# Mutations in a minibinder against a bacterial carboxymuconolactone decarboxylase-like domain-containing protein

Target sequence: MKETLPEHFQDLVRKYPEVWEAHQKLSEACAQAGPLDRKTRELIKVGISGAANQITALQRHAVMAVQAGATEEEVYQTILLLITTVGFPRASAALQWAQNALTTG

Starting binder sequence (80 residues): GLSIRERFIRTEKLKERLKRLAEQGDEDSRELLRIIRLGQDNDGQDEIALQAARAVDRVSPNFLSLPDDELAAVVRRALQ

This is the structural model for those sequences.
């Protein structure tokens, strides 16, 4: 099977480069606007992604939090905070997603 | 095959390389970085970013070990 870049995404980036450049700069500015370090920002995004039911984003942020120095226990605690804010079924699913992403090999 | 963790780490390392190349003026690297971020930063699946990394991997499986000029050429081919 031949893997190629998605044509629609390439077209959007080529047609509207200034929009996507501005989006990238905004993302960087948000990340650098205050004192939160990368570990803390990634853990916050684990929580946001879990609450929004965004499986692969949660998995990416969990992995990146660990890469930035978070323990797996800290990732799981972040997700436990969802139980009393968005409900246990959402939090339980998010725990499974994070566990799957943090398992090596 | 690569684990989920390894795929995300590999994609993030690619992003770091593309950012450096884009700062050096490489427009293909800037474009690919935008595609990866579009897939990651918008309310969709990370699959687009992972597909982008796989497209680069298909051109050169050892892309993370290449010098910058060779990586830029690999990126140009991946965008074709």
């Amino acid at each position: 099977m031949k893997e190629t870049l998605p044509e629609h995404f390439q077209d959007l980036v080529r047609k509207y480069p200034e929009v996507w450049e501005a989006h990238q700069k905004l993302s960087e500015a948000c990340a650098q606007a205050g004192p939160l370090d990368r570990k803390t920002r990634e853990l916050i995004k684990v929580g946001i992604s879990g609450a929004a039911n965004q499986i692969t984003a949660l998995q990416r942020h969990a992995v990146m939090a660990v890469q930035a120095g978070a323990t797996e226990e800290e990732v799981y605690q972040t997700i436990l905070l969802l139980i009393t804010t968005v409900g246990f079924p959402r939090a339980s699913a998010a725990l499974q997603w994070a566990q799957n992403a943090l398992t090596t090999g | 095959g690569l684990s989920i963790r390894e795929r995300f780490i590999r994609t993030e390392k690619l992003k770091e390389r593309l950012k450096r190349l884009a700062e050096q003026g490489d427009e293909d690297s800037r474009e690919l970085l935008r595609i990866i971020r579009l897939g990651q930063d918008n309310d969709g699946q990370d699959e687009i970013a992972l597909q982008a990394a796989r497209a680069v991997d298909r051109v050169s499986p050892n892309f993370l070990s290449l010098p910058d000029d060779e990586l830029a050429a690999v990126v140009r081919r991946a965008l074709q």

The site was largely helical. Binder helix 2 lay along target Phe9, Val13 and Trp20, a hydrophobic patch bordered by Arg14, Glu21 and His23. Binder helix 1 met target Gln59, Arg60, Val63 and Met64, while helix 3 reached Thr56, Arg60 and the target's N-terminal region. All structures were computed, and each mutation's effect was judged from the predicted interface rather than measured.

(1) The A78L candidate was predicted to bind about as tightly as the starting design, which remained the running best. Binder Ala78, in helix 4, only grazed target Leu5, and leucine found no lasting partner. Binder Ala55 and Leu79 also lost contact with Leu5, so the added bulk did not extend the interface.

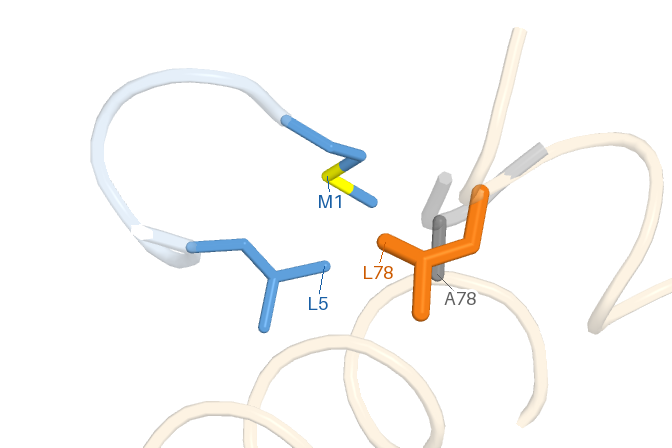
A78L near target Met1 and Leu5, with the old side chain in gray, the new one in orange and target residues in blue. Each close-up shows one of several predicted models, with close polar atoms joined by dashes; only those that persist from model to model count as bonds in the text.

(2) In the L38F candidate, the binder's predicted hold on the target was stronger. Binder Leu38, in helix 2, rested against target Phe9 and Trp20, and phenylalanine kept the same partners. Its larger, flat ring probably fitted this aromatic surface more fully, although binder Arg37 lost a salt bridge to target Glu28. L38F was carried forward.

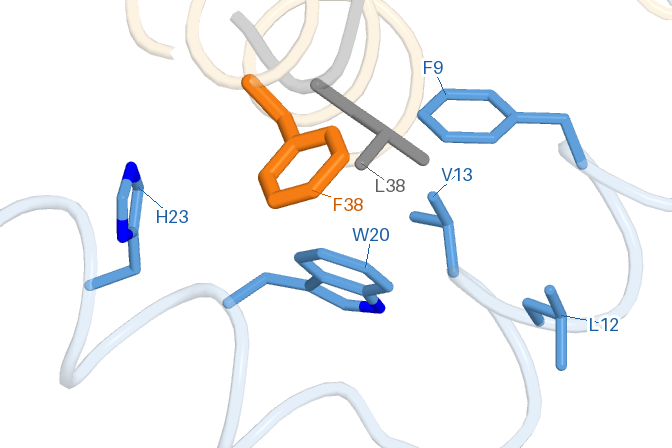
L38F with target Phe9, Val13, Trp20 and His23.

(3) D41P gave a candidate predicted to bind far more loosely than the running best, and it was discarded. Binder Asp41, at the end of helix 2, had lain against target His23. The proline variant could not be placed reliably on the target, leaving its contacts unknown. Proline lacks an amide hydrogen and restricts the backbone, so it may have distorted the helix end.

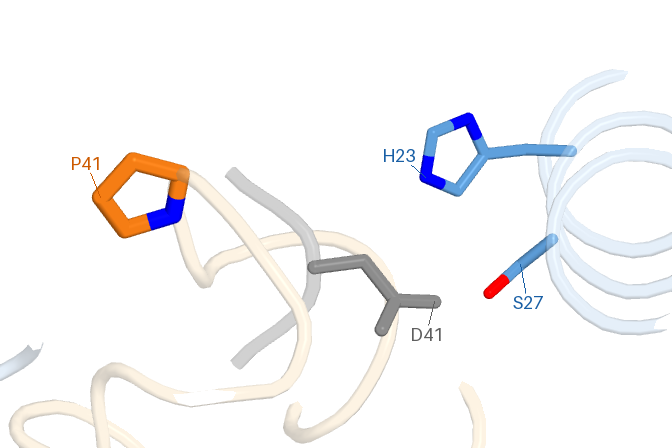
D41P superimposed on the earlier design's pose, with target His23 and Ser27.

(4) The computed affinity of the R37Q candidate came out about even with the running best. Both arginine and glutamine at this helix 2 position leaned on target Gln24, suggesting that a neutral polar side chain served as well as a charged one. The binder retained Arg37.

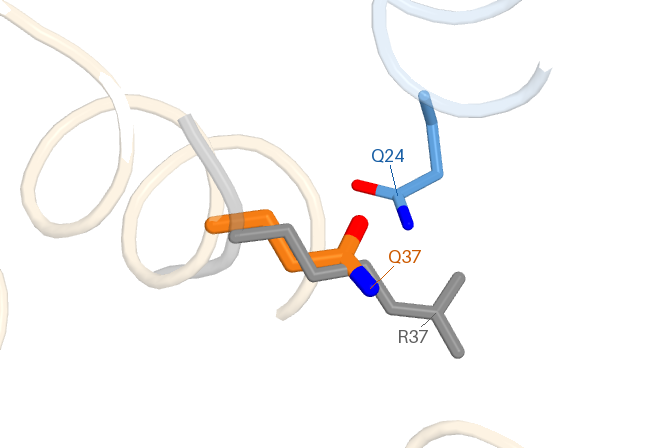
R37Q beside target Gln24.

(5) With Q51R, modelled binding held steady. Binder Gln51, in helix 3, skimmed the target from Glu3 to Pro6, whereas arginine hydrogen-bonded to the Thr4 backbone and rested on Pro6. The cost of ordering and desolvating a long, charged side chain may have offset these contacts. The mutation was not kept.

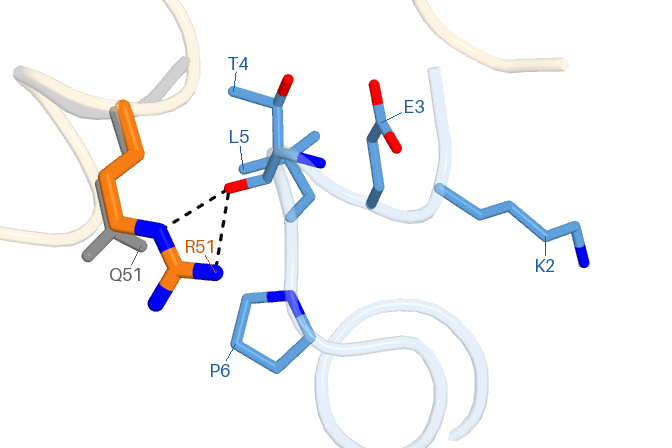
Q51R with target Glu3, Thr4, Leu5 and Pro6.

(6) The I48F candidate was expected to form a complex about as tight as that of the running best. Binder Ile48, in helix 3, contacted target Phe9, but phenylalanine made no persistent contact. Elsewhere, the backbone of binder Leu79 gained a hydrogen bond to target Gln10. A nearby aromatic residue thus did not guarantee ring packing, and Ile48 stayed.

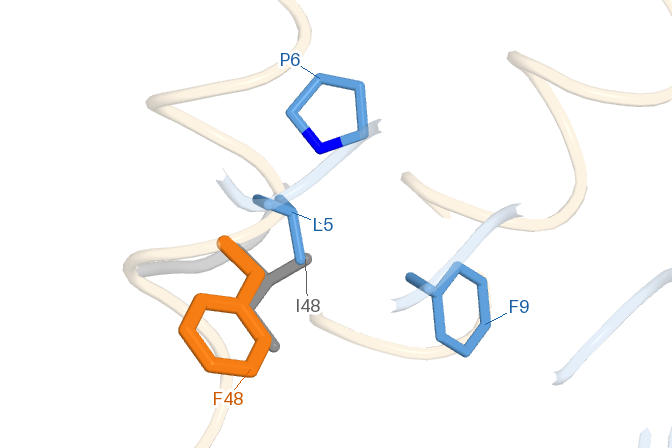
I48F with target Leu5, Pro6 and Phe9.

(7) In the N42T candidate, the modelled hold on the target was essentially unchanged. Binder Asn42, in the loop after helix 2, only brushed target His23, and threonine did not engage the target consistently. Neither side chain appeared to contribute much, and Asn42 was retained.

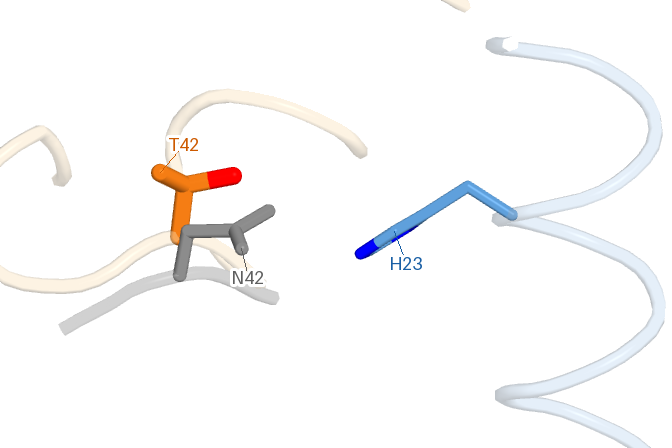
N42T beside target His23.

(8) Q40I left the candidate likely looser than the running best, according to the prediction. Isoleucine preserved both the side-chain contact and the backbone hydrogen bond that binder Gln40, in helix 2, made with target Arg60. However, binder Phe8 lost target Thr56 and Val63, and binder Asp41 lost target His23. The β-branched side chain may have disturbed the surrounding fit, and it was not adopted.

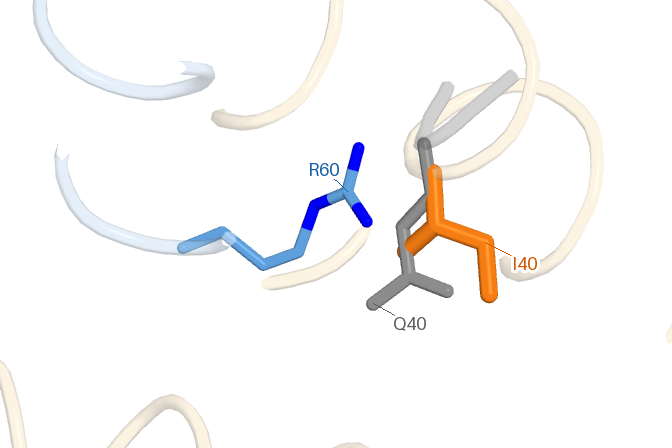
Q40I beside target Arg60.

(9) The predicted affinity of the F8Y candidate fell behind that of the running best. Binder Phe8, in helix 1, sat among target Thr56, Gln59, Arg60 and Val63. Tyrosine exchanged the packing against Thr56 for a hydrogen bond to its backbone and kept the other partners. That bond perhaps failed to repay the cost of desolvating and accommodating the hydroxyl. Phe8 was kept.

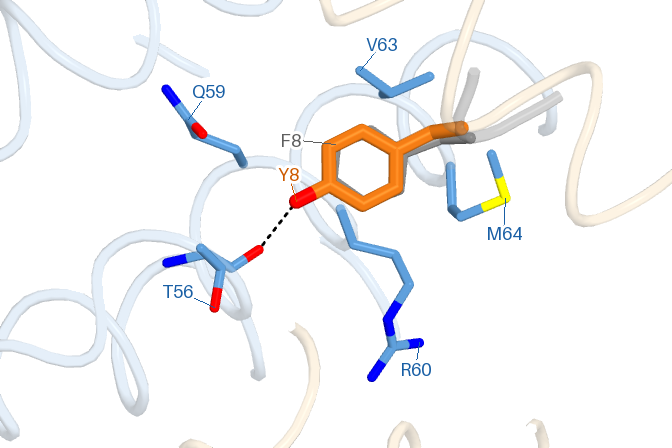
F8Y with target Thr56, Gln59, Arg60 and Val63.

(10) With E31I, modelled binding rose. Binder Glu31, in helix 2, had formed a salt bridge with target Arg14. Isoleucine stayed against Arg14 and also reached target Val13, plausibly extending the hydrophobic interface. Binder Asp28 took over the salt bridge, so the arginine still had a charge partner, and binder Leu79 engaged target Gln10. E31I joined L38F in the running best.

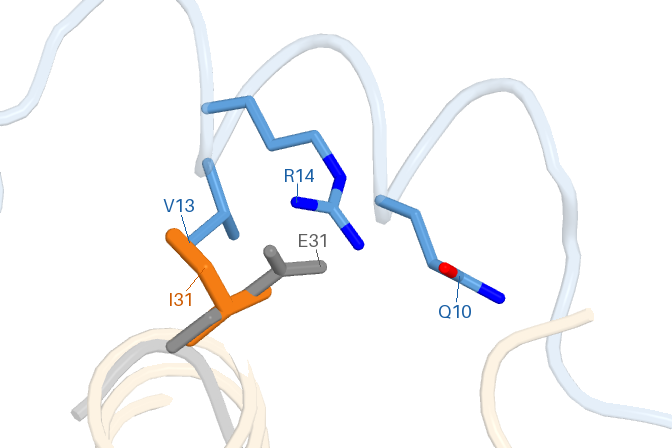
E31I with target Gln10, Val13 and Arg14.

(11) The A55M candidate was computed to bind about as tightly as the running best. Binder Ala55, in helix 3, had no stable partner on the target, and methionine only just reached target Glu3, a poor match for a nonpolar chain. New contacts from binder Asp43 to target Ser49 and Ala57 brought no evident benefit, and Ala55 remained.

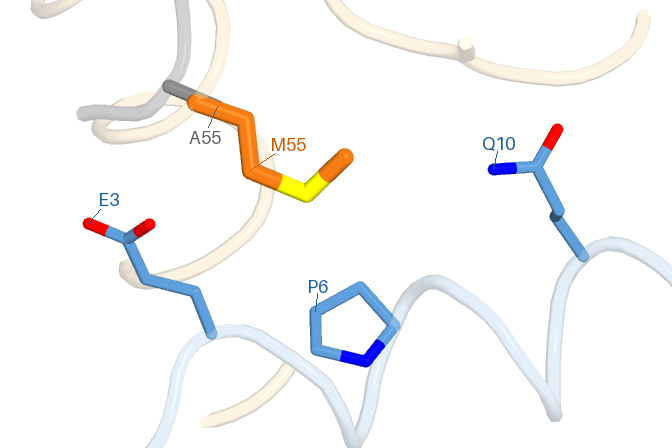
A55M with target Glu3, Pro6 and Gln10.

(12) In the D41M candidate, the predicted hold on the target was weaker. In the running best, binder Asp41 now hydrogen-bonded to target Ser27, and methionine traded this bond for packing against target Trp20 and His23. Binder Asp28 also lost its salt bridge to target Arg14, and binder Ile35 lost target Phe9. The new packing apparently did not cover these losses, and the mutation was dropped.

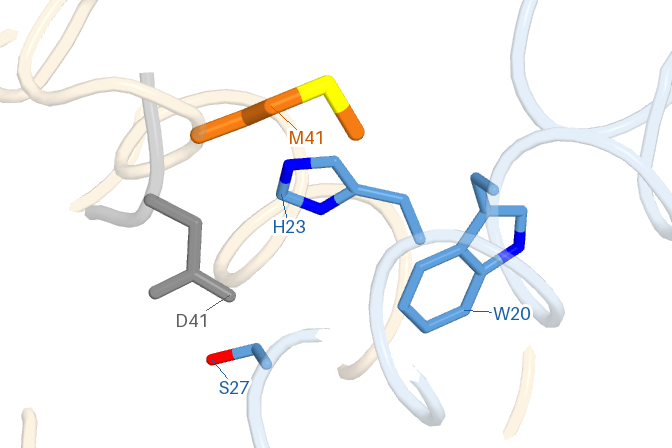
D41M with target Trp20, His23 and Ser27.

(13) The computed affinity of the D46A candidate came out ahead of the running best. Binder Asp46, in helix 3, contacted target Thr56 and Ala57 and formed a salt bridge with Arg60. Alanine kept Thr56 and Ala57, while binder Glu12 paired with Arg60 instead and binder Phe38 reached target His23. Removing a carboxylate that was costly to desolvate may have outweighed the drawbacks, including the approach of binder Lys15 to the like-charged Arg60. D46A was carried forward.

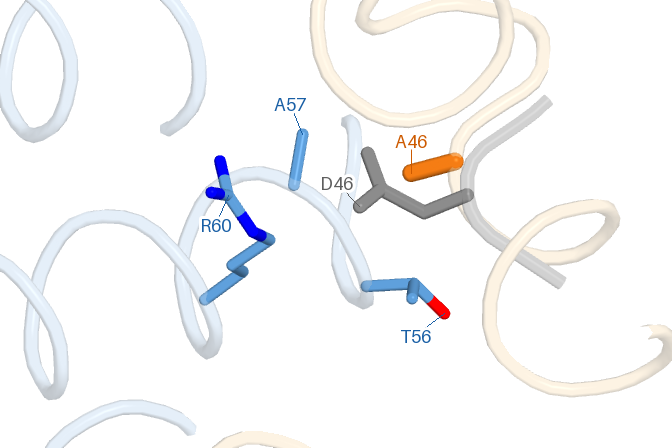
D46A with target Thr56, Ala57 and Arg60.

(14) Q51A gave a candidate predicted to be on par with the running best. Binder Gln51 made only glancing contact with target Leu5 and Pro6, and alanine only with Leu5. Together with Q51R, this suggested that side-chain size mattered little here. Gln51 was retained.

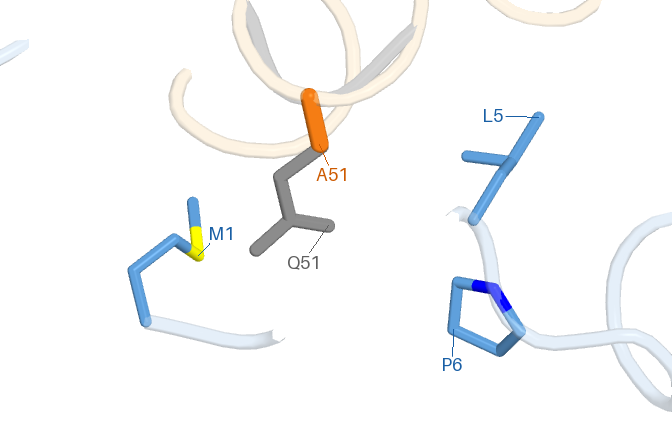
Q51A with target Met1, Leu5 and Pro6.

(15) With D43V, modelled binding stayed level. Binder Asp43, in the loop before helix 3, touched target Ala57 and hydrogen-bonded to His61. Valine gave up that bond and nestled against target Ser49, Gln54 and Ala57. The polar and packing contributions seemed roughly interchangeable, and the running best was unaltered.

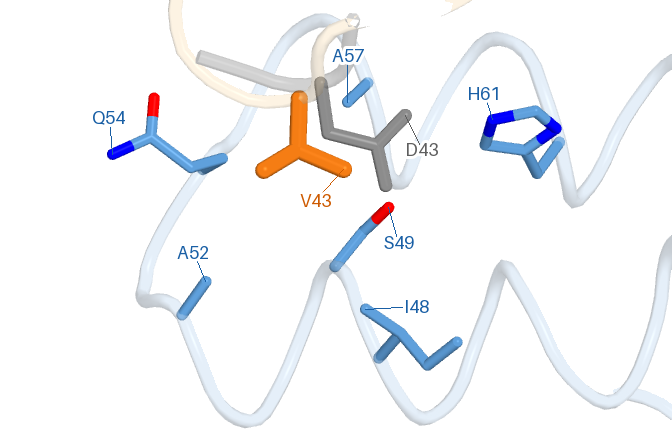
D43V with target Ser49, Gln54, Ala57 and His61.

(16) The R34Q candidate formed a predicted complex about as tight as that of the running best. Binder Arg34, in helix 2, lay against target Val13 and formed a salt bridge with Glu21, while glutamine kept only Val13. The bridge probably contributed little net energy, as is common for ion pairs near solvent. The mutation was not carried forward.

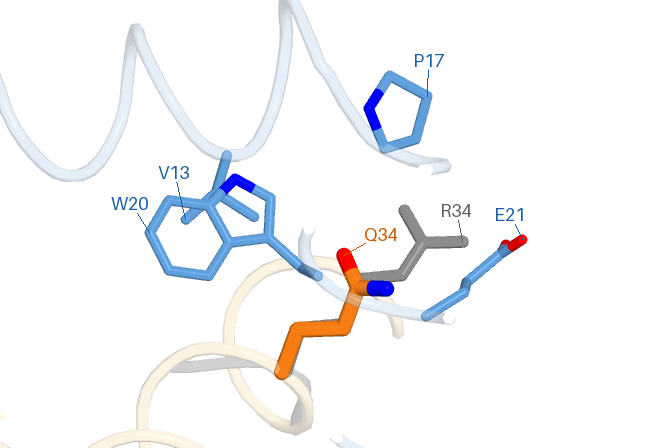
R34Q with target Val13, Pro17, Trp20 and Glu21.

The best design overall was candidate 13, which combined L38F, E31I and D46A and was predicted to bind far better than the starting design, with a confidently modelled interface.

Final binder sequence: GLSIRERFIRTEKLKERLKRLAEQGDEDSRILLRIIRFGQDNDGQAEIALQAARAVDRVSPNFLSLPDDELAAVVRRALQ

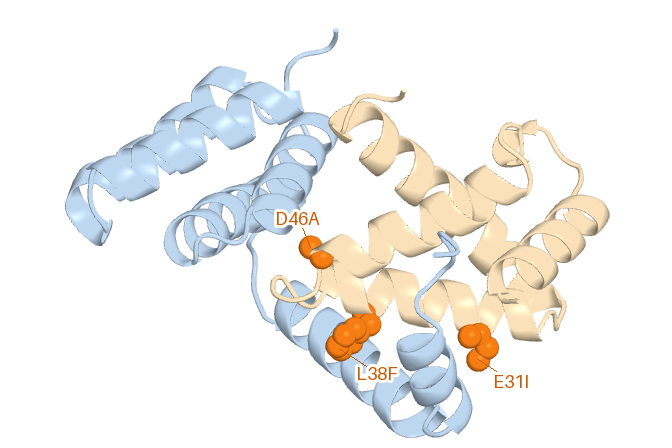
The final complex, with the target in pale blue, the binder in pale orange and the side chains of binder Ile31, Phe38 and Ala46 as orange spheres.

The predictions favored a hydrophobic face on binder helix 2, with aromatic Phe38 against target Phe9, Trp20 and His23, and aliphatic Ile31 alongside Ile35 at target Val13. Around target Thr56 to Val63, they preferred phenylalanine at binder position 8 and a small nonpolar residue at 46. Polar side chains were favored at binder Gln40 and Asp41, which hydrogen-bonded to target Arg60 and Ser27, respectively. Acidic residues at binder positions 31 and 46 were better replaced, with binder Asp28 and Glu12 supplying the charge partners for target Arg14 and Arg60.

The predictions argued against proline at binder position 41 above all, and also against methionine there, isoleucine at 40 and tyrosine at 8. The mutations tried at binder positions 34, 37, 42, 43, 48, 51, 55 and 78 left expected binding about the same, even when they added contacts.